The target is a DUF5655 domain-containing protein from unclassified Deltaproteobacteria.

Target sequence: MAKAQLIYYFKDYLNDEHYVLEQKIYKVEDLDKFPDGIKYSLILFDRKSKNKVLMDNHHPKSHHVHVGDKEFEYHFTNEPKLMQDFKKFVYQYMGVKL

Starting antibody Fv, with heavy (HC) and light (LC) variable domains each numbered sequentially: VH: QVQLVQSGAEVKKPGSSVKVSCKASGGSISYLIISWVRQAPGQGLEWMGWINPMLGKTNYAQKFQGRVIITADESSNTAYMELNSLKSEDTAVYYCAKYGNGEFEYGYYYVRQYGDIWGQGTMVTVSS VL: DIVLTQTPLSLPVSLGDQASISCRSSQSVVDIDGEEYLHWYLQKPGQSPKLLIYKVSNRASGVPDRFSGSGSGTDFTLKISRVEAEDLGVYFCSQEGKGPRTTFGAGTKLELK

Here is the predicted structure of the unmutated complex.
Amino acid sequence: MAKAQLIYYFKDYLNDEHYVLEQKIYKVEDLDKFPDGIKYSLILFDRKSKNKVLMDNHHPKSHHVHVGDKEFEYHFTNEPKLMQDFKKFVYQYMGVKL
Amino acid sequence: QVQLVQSGAEVKKPGSSVKVSCKASGGSISYLIISWVRQAPGQGLEWMGWINPMLGKTNYAQKFQGRVIITADESSNTAYMELNSLKSEDTAVYYCAKYGNGEFEYGYYYVRQYGDIWGQGTMVTVSS
Amino acid sequence: DIVLTQTPLSLPVSLGDQASISCRSSQSVVDIDGEEYLHWYLQKPGQSPKLLIYKVSNRASGVPDRFSGSGSGTDFTLKISRVEAEDLGVYFCSQEGKGPRTTFGAGTKLELK
Repeated sequence: MAKAQLIYYFKDYLNDEHYVLEQKIYKVEDLDKFPDGIKYSLILFDRKSKNKVLMDNHHPKSHHVHVGDKEFEYHFTNEPKLMQDFKKFVYQYMGVKL
Repeated sequence: QVQLVQSGAEVKKPGSSVKVSCKASGGSISYLIISWVRQAPGQGLEWMGWINPMLGKTNYAQKFQGRVIITADESSNTAYMELNSLKSEDTAVYYCAKYGNGEFEYGYYYVRQYGDIWGQGTMVTVSS
Repeated sequence: DIVLTQTPLSLPVSLGDQASISCRSSQSVVDIDGEEYLHWYLQKPGQSPKLLIYKVSNRASGVPDRFSGSGSGTDFTLKISRVEAEDLGVYFCSQEGKGPRTTFGAGTKLELK
């Protein structure tokens, strides 16, 4: 297994558990698989509609944004920008202001 | 290893405000969920609220809503708790604490822990 | 809000005794992910609280195996198989509500007879 240190975790429930928010950011040593030195998973999940916004960068895929069933490449820069972009995608696609 | 160091003891008059600082070292406060808990003399622990600086979100216990303001200053790596309209009942030791992160093992896991690292506490005395 | 009731409030012991502390919640603490976010802390005199057990039964790093946690739903127990002098202090249970909302039990003082 690759060595990874969890550096950020947050889980919350919004609108009487209608939405599940879960966010993970890891510092990783395997720069061949994770050139930016991080691995992350940021999701807002709608438990009723099953709609979601998910941003992750798992191997072998690089940085991606999932909106419902669609998937797009994401241009990663840094963790603060990643969080701001996640909040924008969530608002745009799900109408939830984080 | 993250450490939290709090500002020194304060003596305040009723009706005034206090602002307690909680400086993080060994890690960026941007990644921490900082919680504030107080303990009146001889009594139990009382949760006041938390801040998530990365998300820019706060949450306050209902008892303190409207009187407490929790902030974070990422440039100084410091969280703050301000309590307004002080009363004698607010005499307590005030603690900051961070939520725990998971530990690495075969695979990884997250442990959502309340207060795995605590500051040393700040005594606030409210007296006339 | 969820209320945590600890019993007893004071537990006099002799060193080497087994100790058992109860924490009862007013509602189930089982979250929608099936996990129970029920934790135990020890506060020694003049010190900050220190995490002992997280999620019912998991010992925090450096906590001796004479400490064990158990229970489910609304009833939880912390046991110390053989009390040592360093174990004296006040024990608190806590839980996170839906989202990171925390409540604490009133505490149990473990003290010498």

All structures here are models, and every effect on binding is a prediction drawn from them rather than a measurement.

The verdict on HC L55F is essentially unchanged predicted binding. In CDR-H2, the leucine lies against target F10, M83 and K87, with a backbone hydrogen bond to K87. Phenylalanine keeps all of this and reaches further, to target L21, Q23, F86 and L98. This largely hydrophobic pocket evidently has room for a ring, but the wider contact brings no clear gain, and the starting sequence remains the working design.

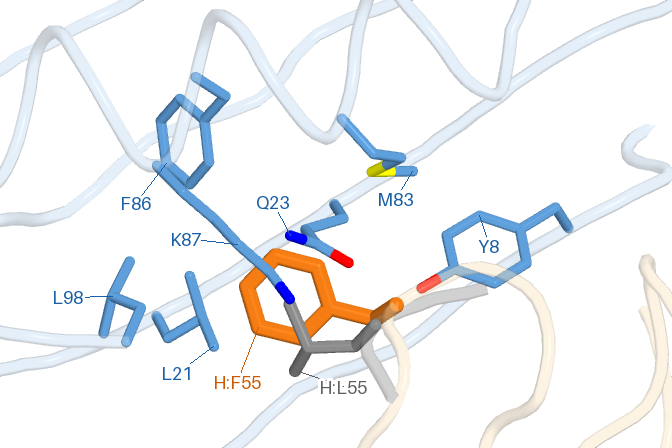
HC L55F, with the old side chain in gray, the new one in orange and target residues, including L21, M83, F86 and K87, in blue. Here and below, any dashes link polar atoms that lie close in one sampled model; the discussion ignores those that don't recur across predictions.

HC Y31F/W50M/Y108L is worth a look because it is predicted to impair binding severely. Before the swaps, HC Y31 rests on target I7 and Y8 and hydrogen-bonds to target E79, HC W50 covers target F10, and HC Y108 meets target Y26. The variant yields no reliable model of the complex and is dropped. Losing a hydroxyl and two aromatic faces plausibly removes too much support, although no single swap can be blamed.

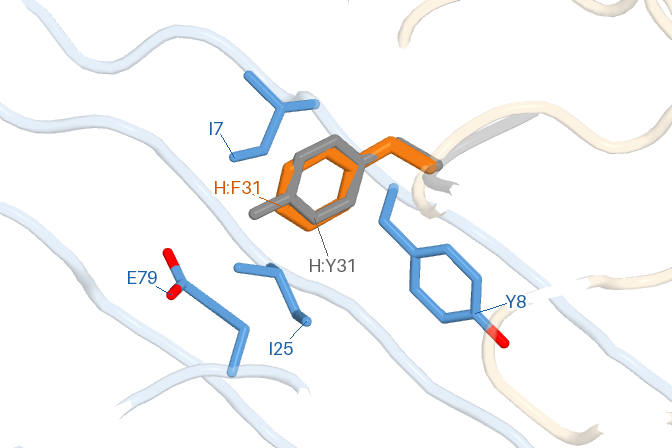
HC Y31F beside target I7, Y8, I25 and E79.

Once LC D31N is introduced, the binder is expected to hold the target more tightly. Aspartate and asparagine at this CDR-L1 position both touch target Y13 and hydrogen-bond to it, so the contacts do not explain the gain. One possibility is that a neutral amide costs less to shield from water than a carboxylate. The swap enters the working design.

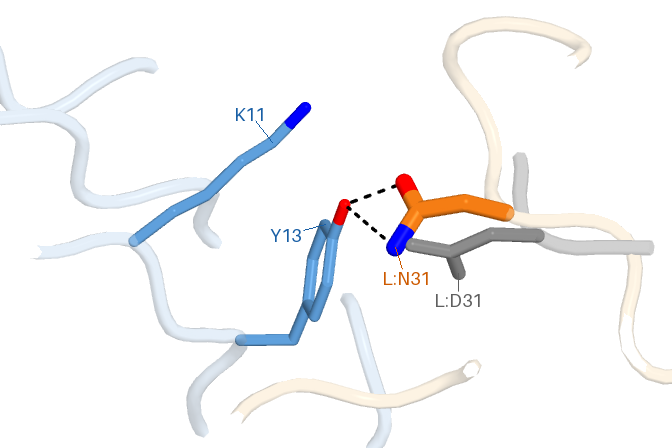
LC D31N with target K11 and Y13.

Carrying HC M54L/V111S and LC K98Q, the binder is predicted to bind less well than the working design. HC L54 keeps the methionine's contacts with target Y8, E79 and M83 and adds P80. In CDR-H3, however, HC S111 only grazes target Y9, where valine met both L6 and Y9. LC Q98 gives up the lysine's salt bridge to target E17, and LC P100 loses touch with target F10 and D12. These losses may outweigh any benefit at HC 54, and the combination is set aside.

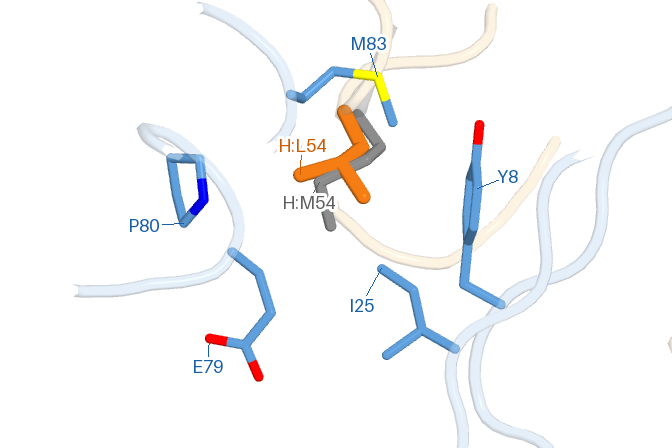
HC M54L among target Y8, I25, E79, P80 and M83.

The verdict on HC L55N is sharply reduced predicted binding. Asparagine is close to leucine in size, but it brings a polar amide to a position that faces target F10, M83 and K87. No dependable bound arrangement emerges, which suggests that this pocket needs a nonpolar occupant. Leucine stays.

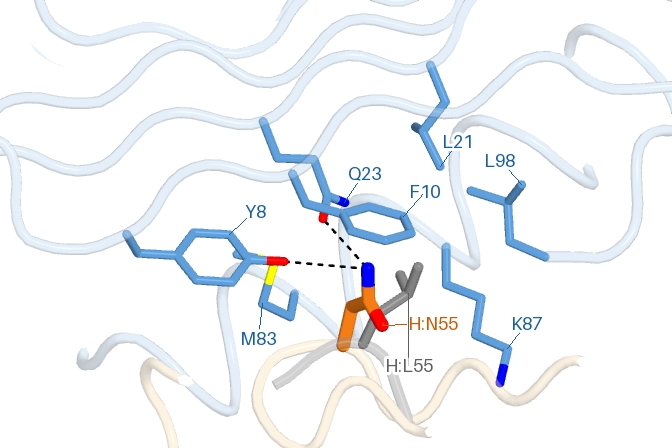
HC L55N shown with target F10, L21, M83 and K87.

HC Y109L is worth a look because it leaves modeled binding about where it was. The CDR-H3 tyrosine contacts target L6, and leucine preserves that contact while also touching target Y26. A hydrophobic side chain thus appears sufficient, with no need for the ring or its hydroxyl. The working design is unaltered.

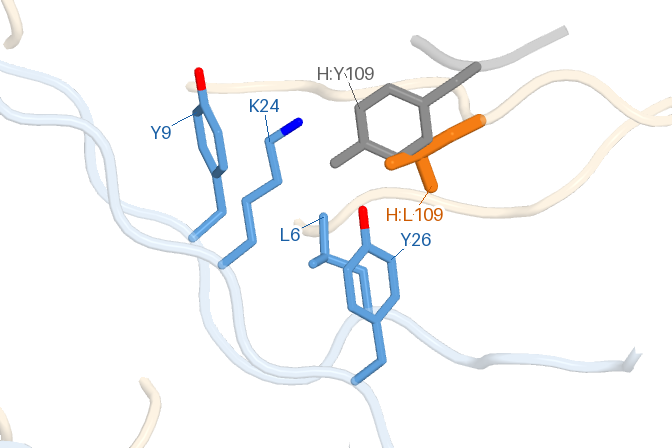
HC Y109L near target L6, Y9, K24 and Y26.

Once HC L55F is placed in the design that now contains LC N31, the binder is predicted to hold the target more loosely. The ring again extends the leucine's reach to target L21, Q23, F86 and L98, but this time LC P100 comes away from target F10 and D12. Filling the pocket may, in this background, seat the light chain less well. The swap is not kept.

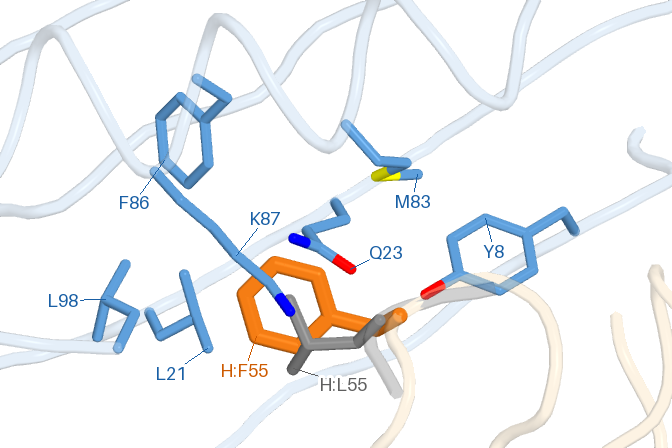
HC L55F among target L21, Q23, M83, F86, K87 and L98.

Carrying LC P100L, the binder is impaired in predicted binding. The CDR-L3 proline sits against target F10 and D12, whereas leucine retains only F10. The surrounding polar contacts rearrange: LC D33 gains a hydrogen bond to target Y13 as LC N31 loses its own, LC K98 pairs with target D16, and the LC G99 backbone bonds to target D12. The new bonds do not compensate, perhaps because proline's rigidity holds the loop in a better-fitting shape. Proline is retained.

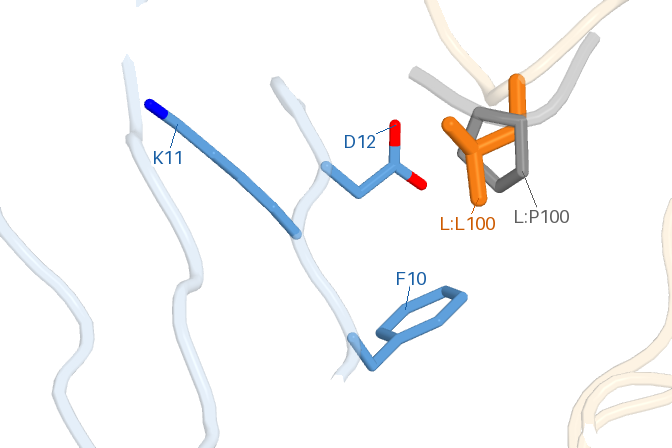
LC P100L against target F10, K11 and D12.

The verdict on HC S30R/L55F/Y109L is improved predicted binding. In CDR-H1, a serine with no lasting target contact becomes an arginine that forms a salt bridge with target E79. HC F55 lets go of target F10 but spreads across L21, Q23, M83, F86, K87 and L98, keeping the backbone bond, while HC L109 stays on target L6. Nearby, HC Y31 settles against target E79, HC M54 reaches target I25, and HC N101 hydrogen-bonds to the backbone of target I7.

Since neither HC L55F nor HC Y109L helped alone, the new charge pair is an attractive explanation. The arginine is not tested by itself, however, and the swaps may depend on one another. All three pass into the working design.

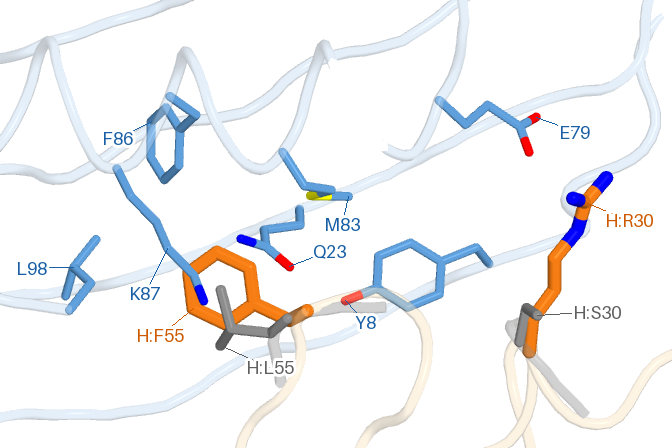
HC L55F and S30R with target residues including E79, M83, F86 and K87.

HC G102Y is worth a look because it weakens predicted binding greatly. The CDR-H3 glycine only brushes target L6. Tyrosine makes fuller contact with target L6 and Y9, but the neighboring HC N101 loses its bond to the target I7 backbone. The loop may need glycine's small size or backbone freedom to lie properly along this strand, and glycine is kept.

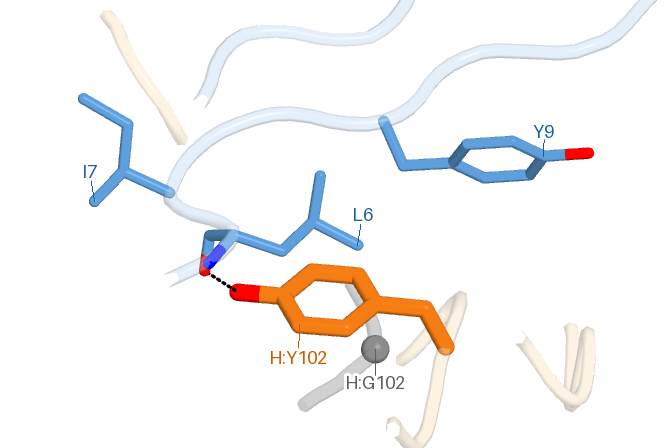
HC G102Y beside target L6, I7 and Y9.

Once HC V111S is made on its own, the binder is expected to grip the target less firmly. Serine still meets target Y9, as valine does, but HC M54 parts from target I25 and HC N101 loses its bond to the target I7 backbone. A small polar residue is probably a poorer partner for the tyrosine ring than a branched hydrophobic one, which may also have contributed to the earlier loss with HC M54L/V111S and LC K98Q. Valine remains.

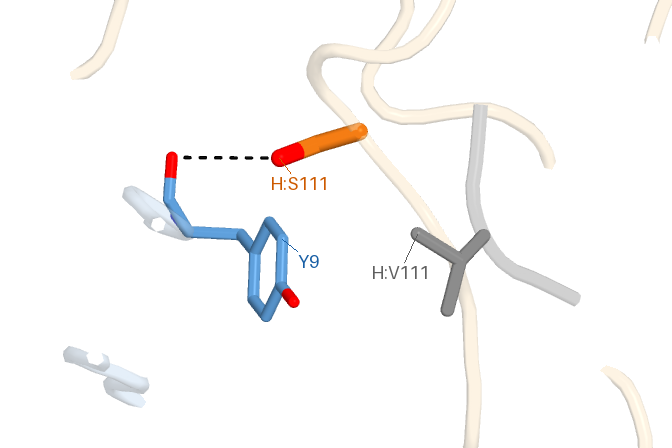
HC V111S at target Y9, with the old binder laid onto the new pose.

Carrying HC F55V, the binder is heavily impaired in modeled binding. Valine makes only glancing contact with target Y8, Q23 and M83, giving up the ring's broad coverage and the backbone bond to target K87. HC M54 also leaves target I25. A salt bridge to target D12 passes from LC R101 to HC K57, and LC K98 touches target Y13, without rescuing the result. Valine seems too short for the pocket, so hydrophobicity alone is apparently not enough. Phenylalanine stays.

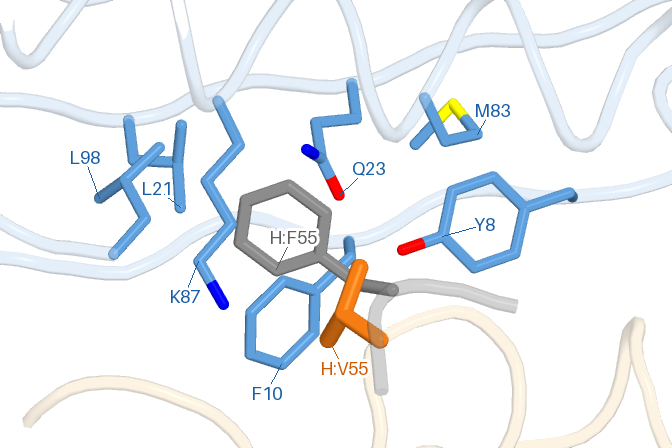
HC F55V shown with target Y8, L21, Q23, M83 and K87.

The verdict on HC M54L alone is stronger predicted binding. Leucine keeps target Y8, E79 and M83 and trades I25 for P80, which HC R30 now contacts too. The branched, less flexible side chain may fit more snugly against this helix than methionine does. The swap joins the working design, showing that one member of an unsuccessful combination can still be useful, at least in a changed background.

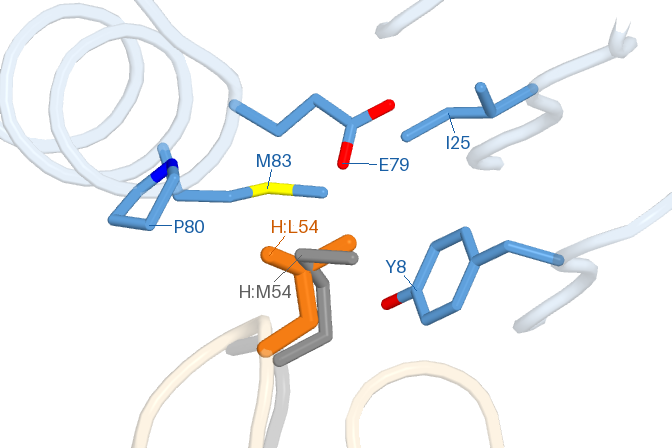
HC M54L with target Y8, I25, E79, P80 and M83.

HC N101Q is worth a look because it hardly moves predicted binding. In the current working design the asparagine leans on target L6. The longer glutamine instead hydrogen-bonds to the target I7 backbone, and HC Q113 gains a bond to the target K11 backbone. The added bonds may merely offset the lost contact and the cost of removing water from polar groups. Asparagine is retained.

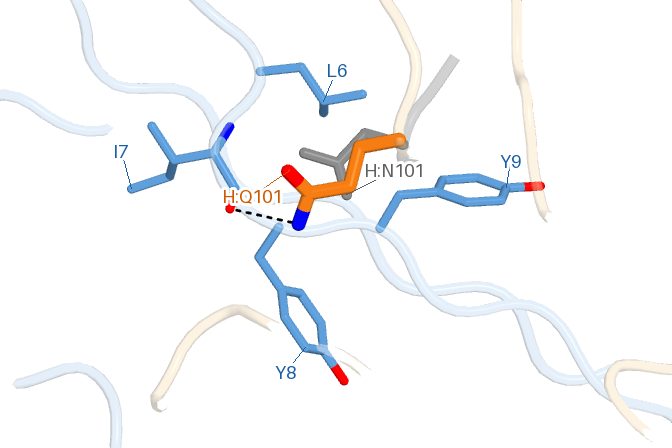
HC N101Q along target L6, I7, Y8 and Y9.

Once HC G102Y is introduced alongside HC L54, the binder is again predicted to bind far more weakly. Here neither glycine nor tyrosine holds a stable target contact, yet the binder shifts on the target: HC F55 loses target F86, HC K57 loses target L98, and HC N101 loses target L6. The damage therefore seems indirect, consistent with a role for glycine in shaping the loop. The swap is discarded.

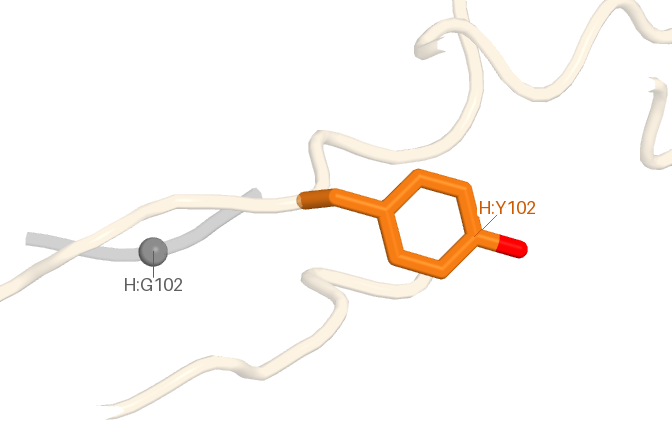
HC G102Y, with the old binder laid onto the new pose and no target residue close enough to be drawn.

The best design overall carries HC S30R/M54L/L55F/Y109L and LC D31N. Its interface is modeled with confidence, and its predicted binding is far better than that of the starting Fv.

Final sequence: VH: QVQLVQSGAEVKKPGSSVKVSCKASGGSIRYLIISWVRQAPGQGLEWMGWINPLFGKTNYAQKFQGRVIITADESSNTAYMELNSLKSEDTAVYYCAKYGNGEFEYGYLYVRQYGDIWGQGTMVTVSS VL: DIVLTQTPLSLPVSLGDQASISCRSSQSVVNIDGEEYLHWYLQKPGQSPKLLIYKVSNRASGVPDRFSGSGSGTDFTLKISRVEAEDLGVYFCSQEGKGPRTTFGAGTKLELK

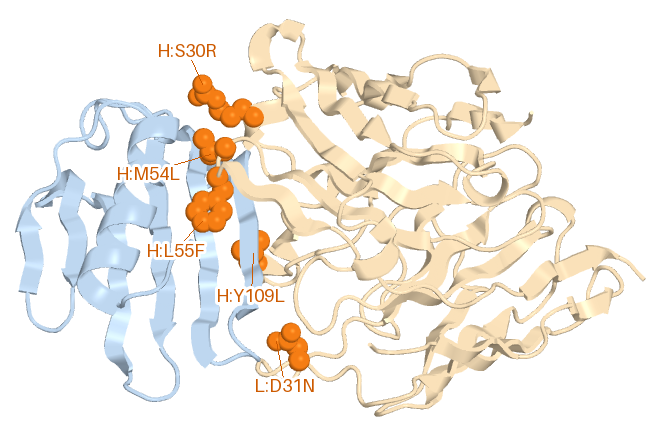
The final complex, with the target in pale blue, the binder in pale orange and the side chains that differ from the start as orange spheres.

The predictions favor a binder that covers both the target strand from L6 to Y13 and the helical surface from E79 to K87. The pocket around target M83, F86 and K87 calls for a sizeable hydrophobic residue at HC 55: leucine serves, and phenylalanine does so in the final combination. Beside it, leucine is preferred to methionine at HC 54. Target E79 is met by arginine at HC 30 and tyrosine at HC 31, though neither is tested in isolation.

Along the strand, the models favor valine at HC 111 against target Y9, proline at LC 100 against target F10 and D12, and a neutral amide at LC 31 for target Y13. HC W50 on target F10 and the salt bridges from LC D33 to target K11 and LC R101 to target D12 persist in the best design, while HC 109 accepts tyrosine or leucine and HC 101 either amide. The predictions argue against polar or short side chains at HC 55, serine at HC 111, bulk in place of HC G102, and replacing the aromatics at HC 31, 50 and 108 together. Extra contacts at one position are no assurance of better predicted binding, especially when others are lost elsewhere.